The starting design was an antibody Fv that sat against helices and adjoining loops of the Mu-like prophage protein gp16 from Comamonadaceae, possibly a single domain of that protein. All structures and binding effects described here came from computation, and none was measured. Numbering runs sequentially along each chain.

Target: MSKLARDNRNADLARIHMAKAQLGMDDATYRTVLMTQCGVSSARDLDHAGRQRMLRYLQTQGAAPAKKRPFGQPEKIEWLWKKLGEAQRIRDASPQALLAFIARVTGTGYSHARFLPVADATKVIEALKAMLNRPKADARP

Starting design: VH: EVQLVESGGGLVQPGGSLRLSCAASGFTFRYYDMSWVRQAPGKGLEWVANINSIFNEKYYLDSLKGRFTISRDNAKNSLYLQMNSLRAEDTAVYYCARDVEGVPGGFDPWGQGTLVTVSS VL: DIQMTQSPSSLSASVGDRVTITCRASQGILSALAWYQQKPGKAPKLLLYAASKLESGVPSRFSGSGSGTDFTLTISSLQPEDFATYYCQQDLGRLFTFGQGTKVEIK

This is the structural model for those sequences.
Amino acid sequence: MSKLARDNRNADLARIHMAKAQLGMDDATYRTVLMTQCGVSSARDLDHAGRQRMLRYLQTQGAAPAKKRPFGQPEKIEWLWKKLGEAQRIRDASPQALLAFIARVTGTGYSHARFLPVADATKVIEALKAMLNRPKADARP
Amino acid sequence: EVQLVESGGGLVQPGGSLRLSCAASGFTFRYYDMSWVRQAPGKGLEWVANINSIFNEKYYLDSLKGRFTISRDNAKNSLYLQMNSLRAEDTAVYYCARDVEGVPGGFDPWGQGTLVTVSS
Amino acid sequence: DIQMTQSPSSLSASVGDRVTITCRASQGILSALAWYQQKPGKAPKLLLYAASKLESGVPSRFSGSGSGTDFTLTISSLQPEDFATYYCQQDLGRLFTFGQGTKVEIK
């Protein structure tokens, strides 16, 4: 059995669970929705078409679309920034400090890492990696 | 202790040149961005130049481009400022300063400064 | 260039007074602002960074606030050692512009 076939079903079910949680939907309502929209009593009985129908329904009720995209440059930037803060390599791990760091590296003010062009995001990632890979020779004063 | 010590200041005629040095100790110099900041007598602080630690990129106050060059030698833990075509308005105390931990967070520490006097 | 305008340029105060110094940026700088203290004949000393974060060893009577364009340094109860000139500095991006300074004098 291929890993991709298993991953698709499990990923869809995780997205449905996350959407249920985002809406604050109790179990009784959730089961009612499964039965009325998809004809099943459990999400585990959904086929591919049923899982897609359920996701669309939950989005119409106000759930944000589940992010099912690969780990991209903005997510890597935010992850590296978090790691630098955890390692105490930066004195301010806030999102505002990240934006200031990005402006310093790129020369351009961005309101979020997702707006970085690929080349700028690459440069920021390389800077963050360089900082994280330093030996911890300089203890903070 | 973390320490920065500037040297190379002195009296120079207009049109002349001077090279300032800043010796760093007590920290891993190559990890930090470094700046030069100047202060004319009785005046406020004016940023002069910065050199990035990771990319070795150099940035200058626009009015000084082409006349001043910042450089560093990580093997000698030293920062330099080459000043050419000096003018009377370049008369100032010149400080070197470390960017704290390579991220925006102010400059700390500063050296005690070296005086450059440009006069006939 | 981002201009940094401090206000007032000077003030007279007594020990124990609350002192407030303002700094305005000509465009938004997030919270990328530092405050420095300078005494005559000495190098500047970092007091606060990131607008409000206190540098190690700086007394808690110093505080900072603001974001975007308007920033404030406050000394809650002025001490004799606080008579000095104070500078703000923006450090967003690659420009490190200083304000013109505020001299705090004894009354």

Heavy CDR-H3 and light CDR-L3 met at the target helix bearing Ala100 and Arg104, where heavy Asp99 formed a salt bridge with the arginine. On one side, light Tyr49, light Glu55 and the backbone of heavy Gly105 engaged target Arg91. On the other, heavy CDR-H2 lay along the target helix from Lys123 to Ala130, and CDR-H1 reached target Arg134, Pro135 and Asp138. Each mutant was made from, and compared with, the current lead, initially this design.

The first mutant changed heavy valine 103 to isoleucine and light glycine 93 to serine, and scored far below the current lead. Heavy Val103 had packed against target Trp81 and Ile90, while light Gly93 had skimmed target Ala100, Ala103 and Arg104. No reliable binding pose emerged. Both changes added bulk, so crowding was a possible cause.

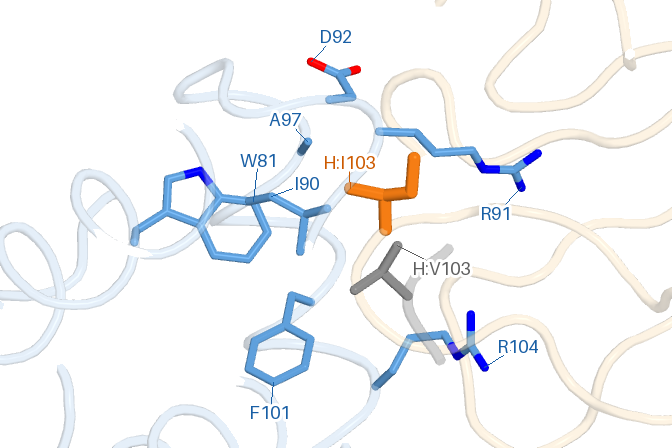
Heavy valine 103 to isoleucine near target Trp81 and Ile90, with the old side chain gray, the new one orange and target residues blue. Each close-up shows one of several predicted models, with close polar atoms joined by dashes; the text counts only contacts that most of the models share.

Changing heavy phenylalanine 27 and threonine 28 to aspartate, heavy glycine 102 to lysine and light tyrosine 49 to glycine had a strongly negative predicted effect. Heavy Thr28 had hydrogen-bonded to target Asp138, which an aspartate might repel, and light Tyr49 had rested on target Arg91 with a ring that glycine lacks. The mutant could not be placed with confidence, leaving these explanations tentative.

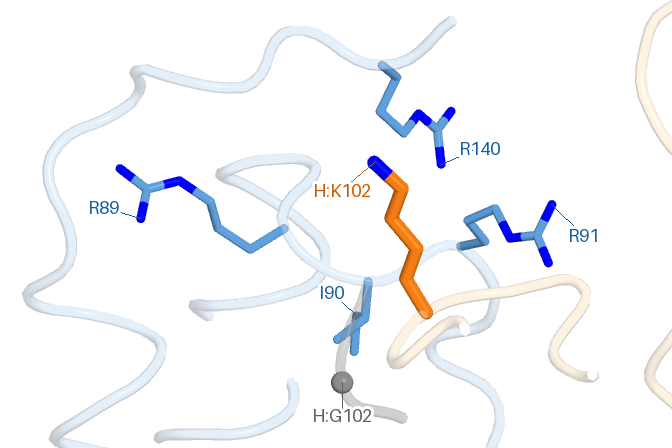
Heavy glycine 102 to lysine, overlaid on the earlier pose, with target Arg89, Ile90, Arg91 and Arg140.

The next mutant combined heavy tyrosine 31 to proline, valine 103 to glycine and glycine 105 to leucine with light phenylalanine 96 to leucine. Computed binding went down sharply, and the pose became uncertain. Heavy Tyr31 had lain against target Arg134 and Pro135, and light Phe96 against target Arg104. Losing both rings and the heavy Val103 side chain plausibly removed much of the packing.

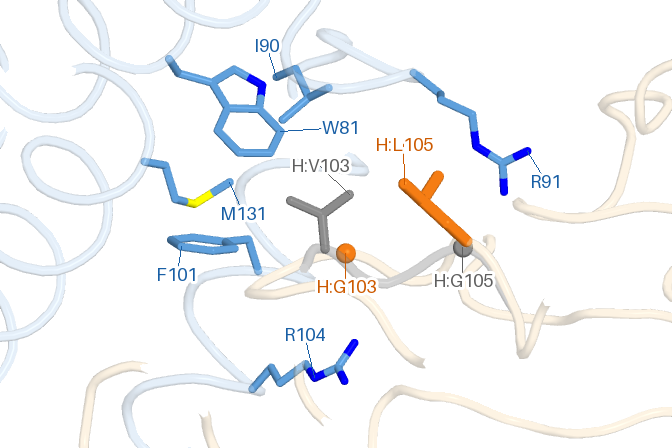
Heavy valine 103 to glycine and glycine 105 to leucine, overlaid on the earlier pose, near target Trp81, Ile90 and Arg91.

Heavy lysine 58 to threonine and glycine 105 to leucine, together with light alanine 32 and glycine 93 to serine, gave a mutant far inferior by the score. No dependable complex was modelled. Of these residues, only heavy Gly105 had made a firm contact, a backbone hydrogen bond to target Arg91. Glycine permits backbone shapes that leucine disfavors, and this bond may have required one.

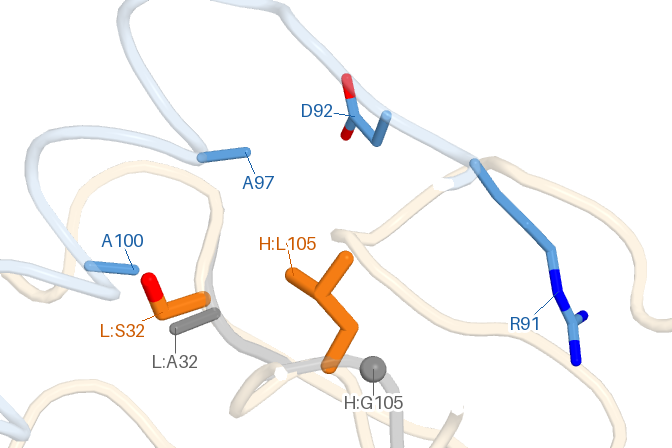
Heavy glycine 105 to leucine and light alanine 32 to serine, with target Arg91, Asp92, Ala97 and Ala100.

In the heavy chain, threonine 28 to arginine, isoleucine 54 to serine, glutamate 101 to tryptophan and proline 104 to isoleucine were jointly predicted to be very harmful. Heavy Ile54 had covered target Ala127 and Ala130, a nonpolar patch poorly suited to serine, and heavy Pro104 had touched target Ala100. Without a trustworthy pose, the loss could not be traced to any one change.

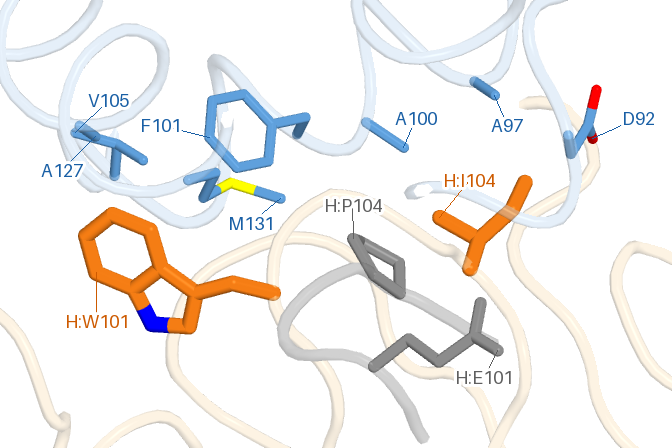
Heavy glutamate 101 to tryptophan and proline 104 to isoleucine, overlaid on the earlier pose, with target Ala100, Phe101 and Met131.

A mutant carrying heavy phenylalanine 55 to tyrosine and proline 104 to isoleucine scored well below the current lead and had no settled pose. Heavy Phe55 had packed on target Lys123 and Ala127. The added hydroxyl may have fitted badly there, or CDR-H3 may have needed the rigid proline to hold its shape.

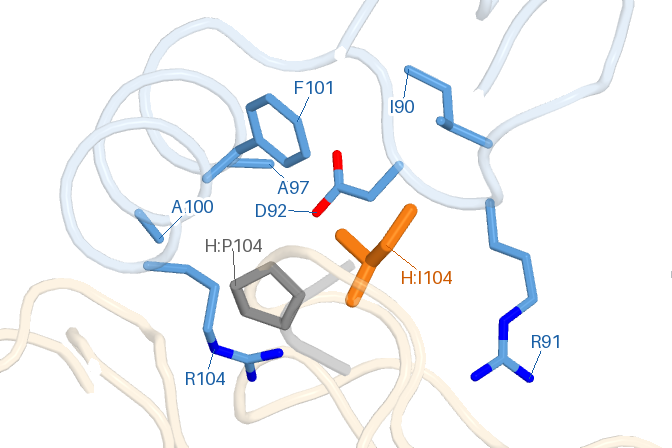
Heavy proline 104 to isoleucine among target Arg91, Ala97, Ala100 and Arg104.

With light leucine 30 to isoleucine and tyrosine 49 to glutamine, computed binding went down. Light Ile30 kept target Leu99 but exchanged Ala100 for Gln96, and light Gln49 only grazed target Arg91, where the aromatic ring had packed. Heavy Tyr32 gained contact with target Arg134, but heavy Gly105 lost its hydrogen bond to target Arg91, consistent with a looser hold on that loop.

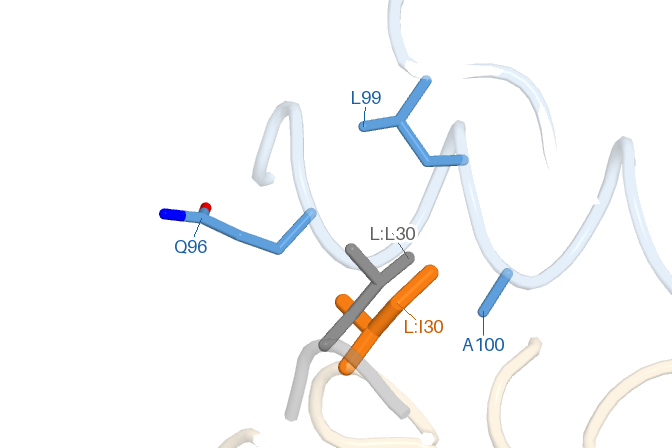
Light leucine 30 to isoleucine beside target Gln96, Leu99 and Ala100.

The predicted effect of heavy isoleucine 54 to arginine and phenylalanine 55 to methionine was strongly negative. The original pair had formed a nonpolar cover over target Ala127 and its neighbors. No convincing pose was found, perhaps because the arginine brought positive charge to a surface flanked by target Lys123 and Arg134.

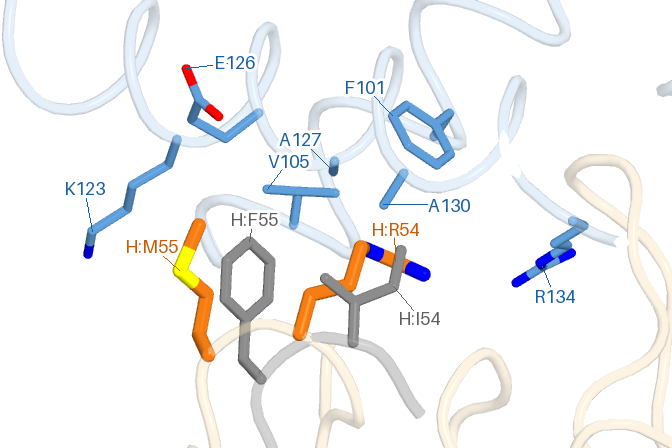
Heavy isoleucine 54 to arginine and phenylalanine 55 to methionine, facing target Lys123, Ala127, Ala130 and Arg134.

Heavy tyrosine 32 to asparagine and phenylalanine 55 to aspartate produced a mutant that was much inferior by the score, with an unresolved pose. Heavy Tyr32 had only brushed target Asp138. Aspartate at heavy 55 could in principle pair with target Lys123, but probably could not replace the ring's nonpolar packing.

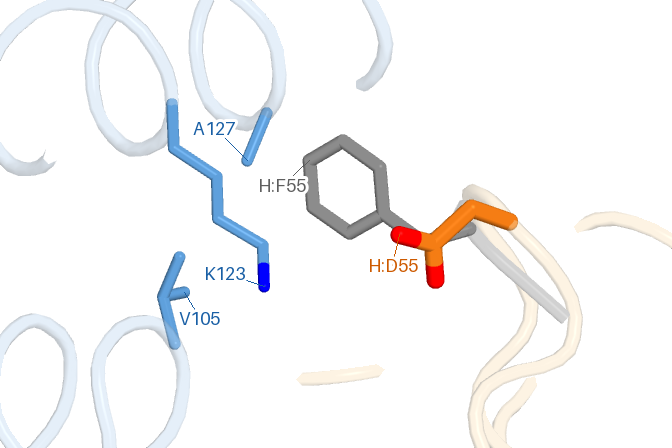
Heavy phenylalanine 55 to aspartate, overlaid on the earlier pose, with target Val105, Lys123 and Ala127.

Changing heavy valine 103 to alanine and light aspartate 91 to glutamate had a positive predicted effect, and this mutant became the current lead. Heavy Ala103 touched target Trp81 and Ile90 more lightly than valine had. Light Glu91 just reached target Arg104, whereas the shorter aspartate had had no steady partner, and light Ser31 gained a backbone hydrogen bond to target Gln96. The smaller residue may have let the Fv settle differently while the longer acid approached the arginine, but their contributions could not be separated.

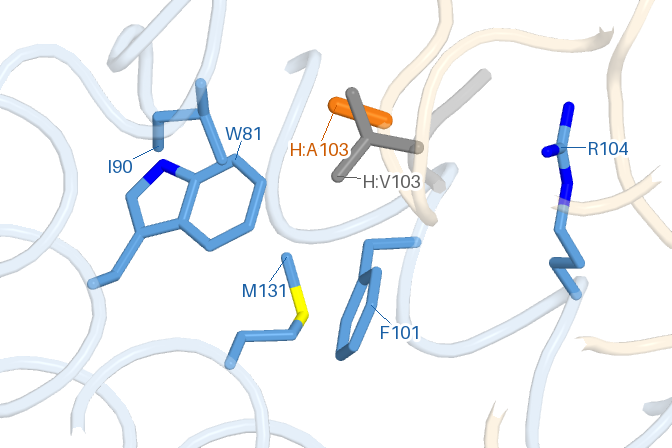
Heavy valine 103 to alanine near target Trp81, Ile90, Phe101 and Arg104.

On this background, heavy tyrosine 31 to glutamate, tyrosine 32 to isoleucine, isoleucine 54 to serine and glycine 105 to threonine were predicted to be severely harmful. The model gave no credible placement. The changes removed the ring lying on target Arg134 and the nonpolar cover of target Ala127, Ala130 and Met131, and may also have disturbed the backbone bond to target Arg91.

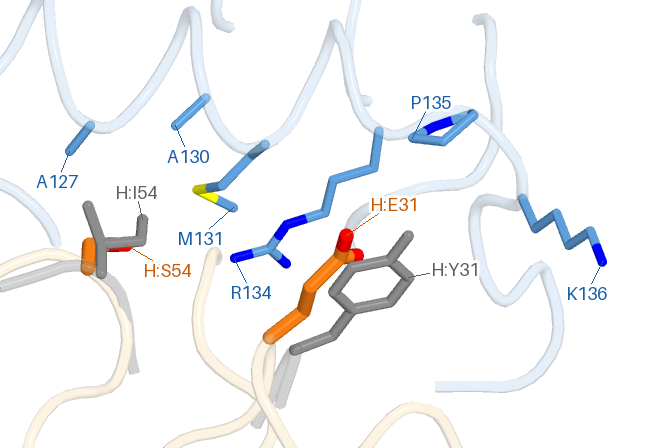
Heavy tyrosine 31 to glutamate and isoleucine 54 to serine, overlaid on the earlier pose, with target Ala127, Ala130, Met131 and Arg134.

Another mutant changed heavy asparagine 56 to glycine, heavy valine 100 and glutamate 101 to proline, and light serine 31 to asparagine. It scored above the current lead and replaced it. Light Asn31 retained a backbone bond to target Gln96, packed against it and added a hydrogen bond to target Asp92. Light Ala50 and Ser67 also gained contacts with target Asp92 and Gln96, respectively. Heavy 56 had no steady partner before or after. The prolines gave up heavy Val100's contacts with target Arg91 and Arg104, and heavy Glu101's salt bridge to target Arg134. Better light-chain contacts or a stiffer CDR-H3 may have outweighed those losses.

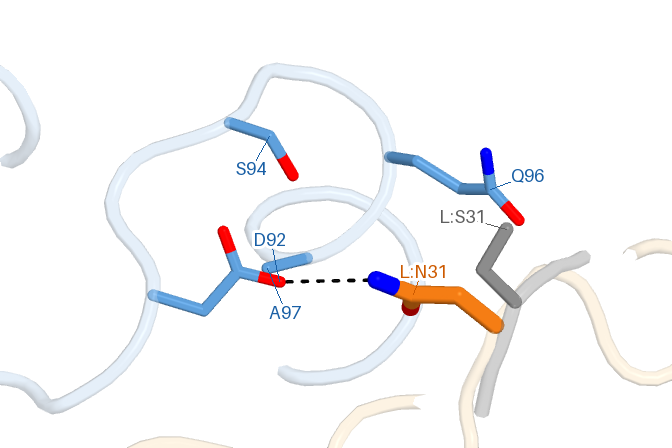
Light serine 31 to asparagine with target Asp92, Ser94, Gln96 and Ala97.

Computed binding fell when heavy isoleucine 54 was changed to valine, phenylalanine 55 to leucine, alanine 103 to threonine and aspartate 108 to tyrosine. Heavy Val54 kept both target alanines, but heavy Leu55 held only target Lys123 and lost Ala127. Heavy Thr103 made only glancing contacts where alanine had packed on target Ala100, and heavy 108 still had no steady partner. Thinner packing was a likely cause, despite a hydrogen bond gained between heavy Ser53 and target Arg134.

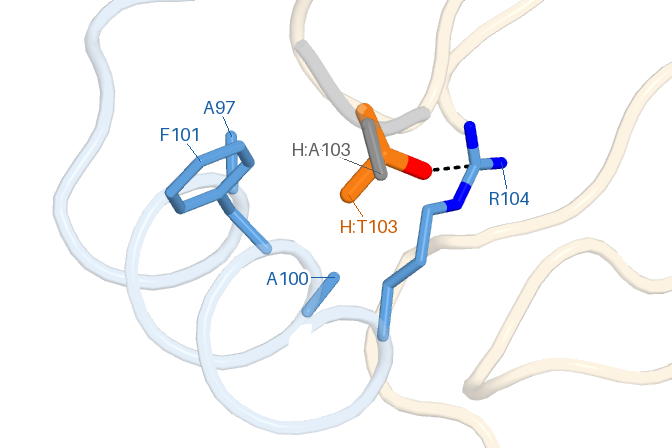
Heavy alanine 103 to threonine with target Ala97, Ala100, Phe101 and Arg104.

The pairing of heavy arginine 98 to tyrosine with light glutamate 55 to lysine was inferior by the score. Light Glu55 had formed a salt bridge with target Arg91, and the lysine, now of like charge, made no lasting contact. Heavy Tyr98 gained only a faint touch on target Arg140. The lost charge pair was the simplest explanation.

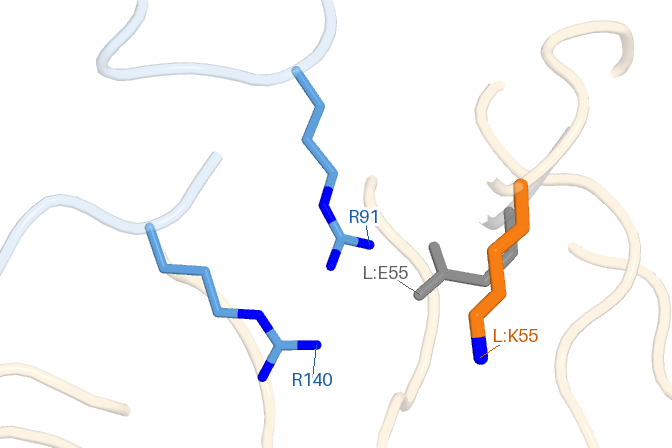
Light glutamate 55 to lysine with target Arg91 and Arg140.

Heavy phenylalanine 55 to tryptophan with heavy arginine 98 to histidine scored below the current lead. Heavy Trp55 kept target Lys123 and Ala127, reached Val105 and hydrogen-bonded to Glu126, while CDR-H1 contacts shifted around target Asp138. The contacts did not explain the decline. Heavy Arg98 had no steady target partner but may have supported CDR-H3, as both mutants lacking it scored lower.

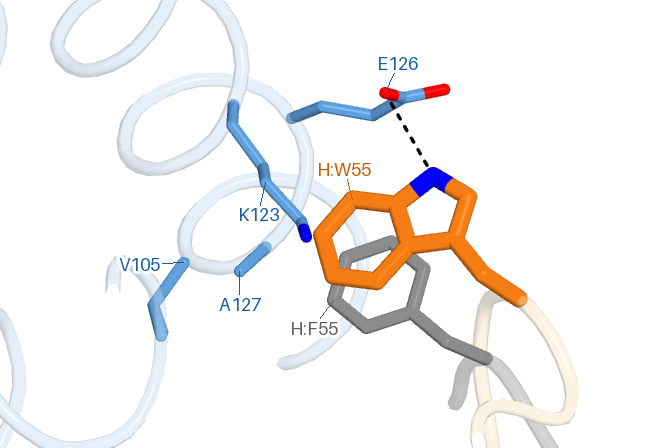
Heavy phenylalanine 55 to tryptophan with target Val105, Lys123, Glu126 and Ala127.

The best design overall carried heavy Gly56, Pro100, Pro101 and Ala103 with light Asn31 and Glu91. It scored far above the starting design, and its interface was predicted with moderate confidence. In this model, light Glu91 formed both a salt bridge and a backbone hydrogen bond with target Arg104.

Final design: VH: EVQLVESGGGLVQPGGSLRLSCAASGFTFRYYDMSWVRQAPGKGLEWVANINSIFGEKYYLDSLKGRFTISRDNAKNSLYLQMNSLRAEDTAVYYCARDPPGAPGGFDPWGQGTLVTVSS VL: DIQMTQSPSSLSASVGDRVTITCRASQGILNALAWYQQKPGKAPKLLLYAASKLESGVPSRFSGSGSGTDFTLTISSLQPEDFATYYCQQELGRLFTFGQGTKVEIK

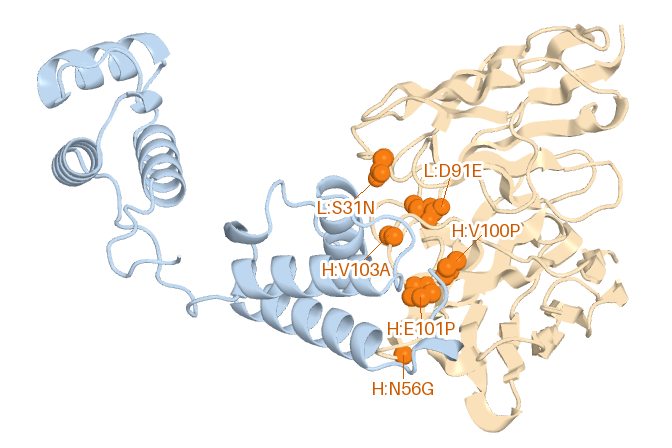
The whole final complex, with the target pale blue, the binder pale orange and side chains that differ from the start as orange spheres.

No change was tested alone, so the preferences of individual positions remained inferences. The predictions favored meeting each central target arginine with acid and aromatic side chains: heavy Asp99, light Glu91 and light Phe96 at Arg104, and light Glu55 and Tyr49 at Arg91, supported by the backbone of heavy Gly105. They favored compact residues, heavy Ala103 and Pro104, against target Ala100 and Ala97, with light Leu30 and Leu92 packing on the same helix. The preferred design also placed an amide, light Asn31, at target Asp92 and Gln96, nonpolar heavy Ile54 and Phe55 over target Ala127, and heavy Tyr31 on target Arg134. The predictions disfavored combinations that enlarged heavy Gly105 or light Gly93, replaced heavy Pro104 or Arg98, put polar or charged residues at heavy 54 and 55, or removed the ring or the negative charge facing target Arg91.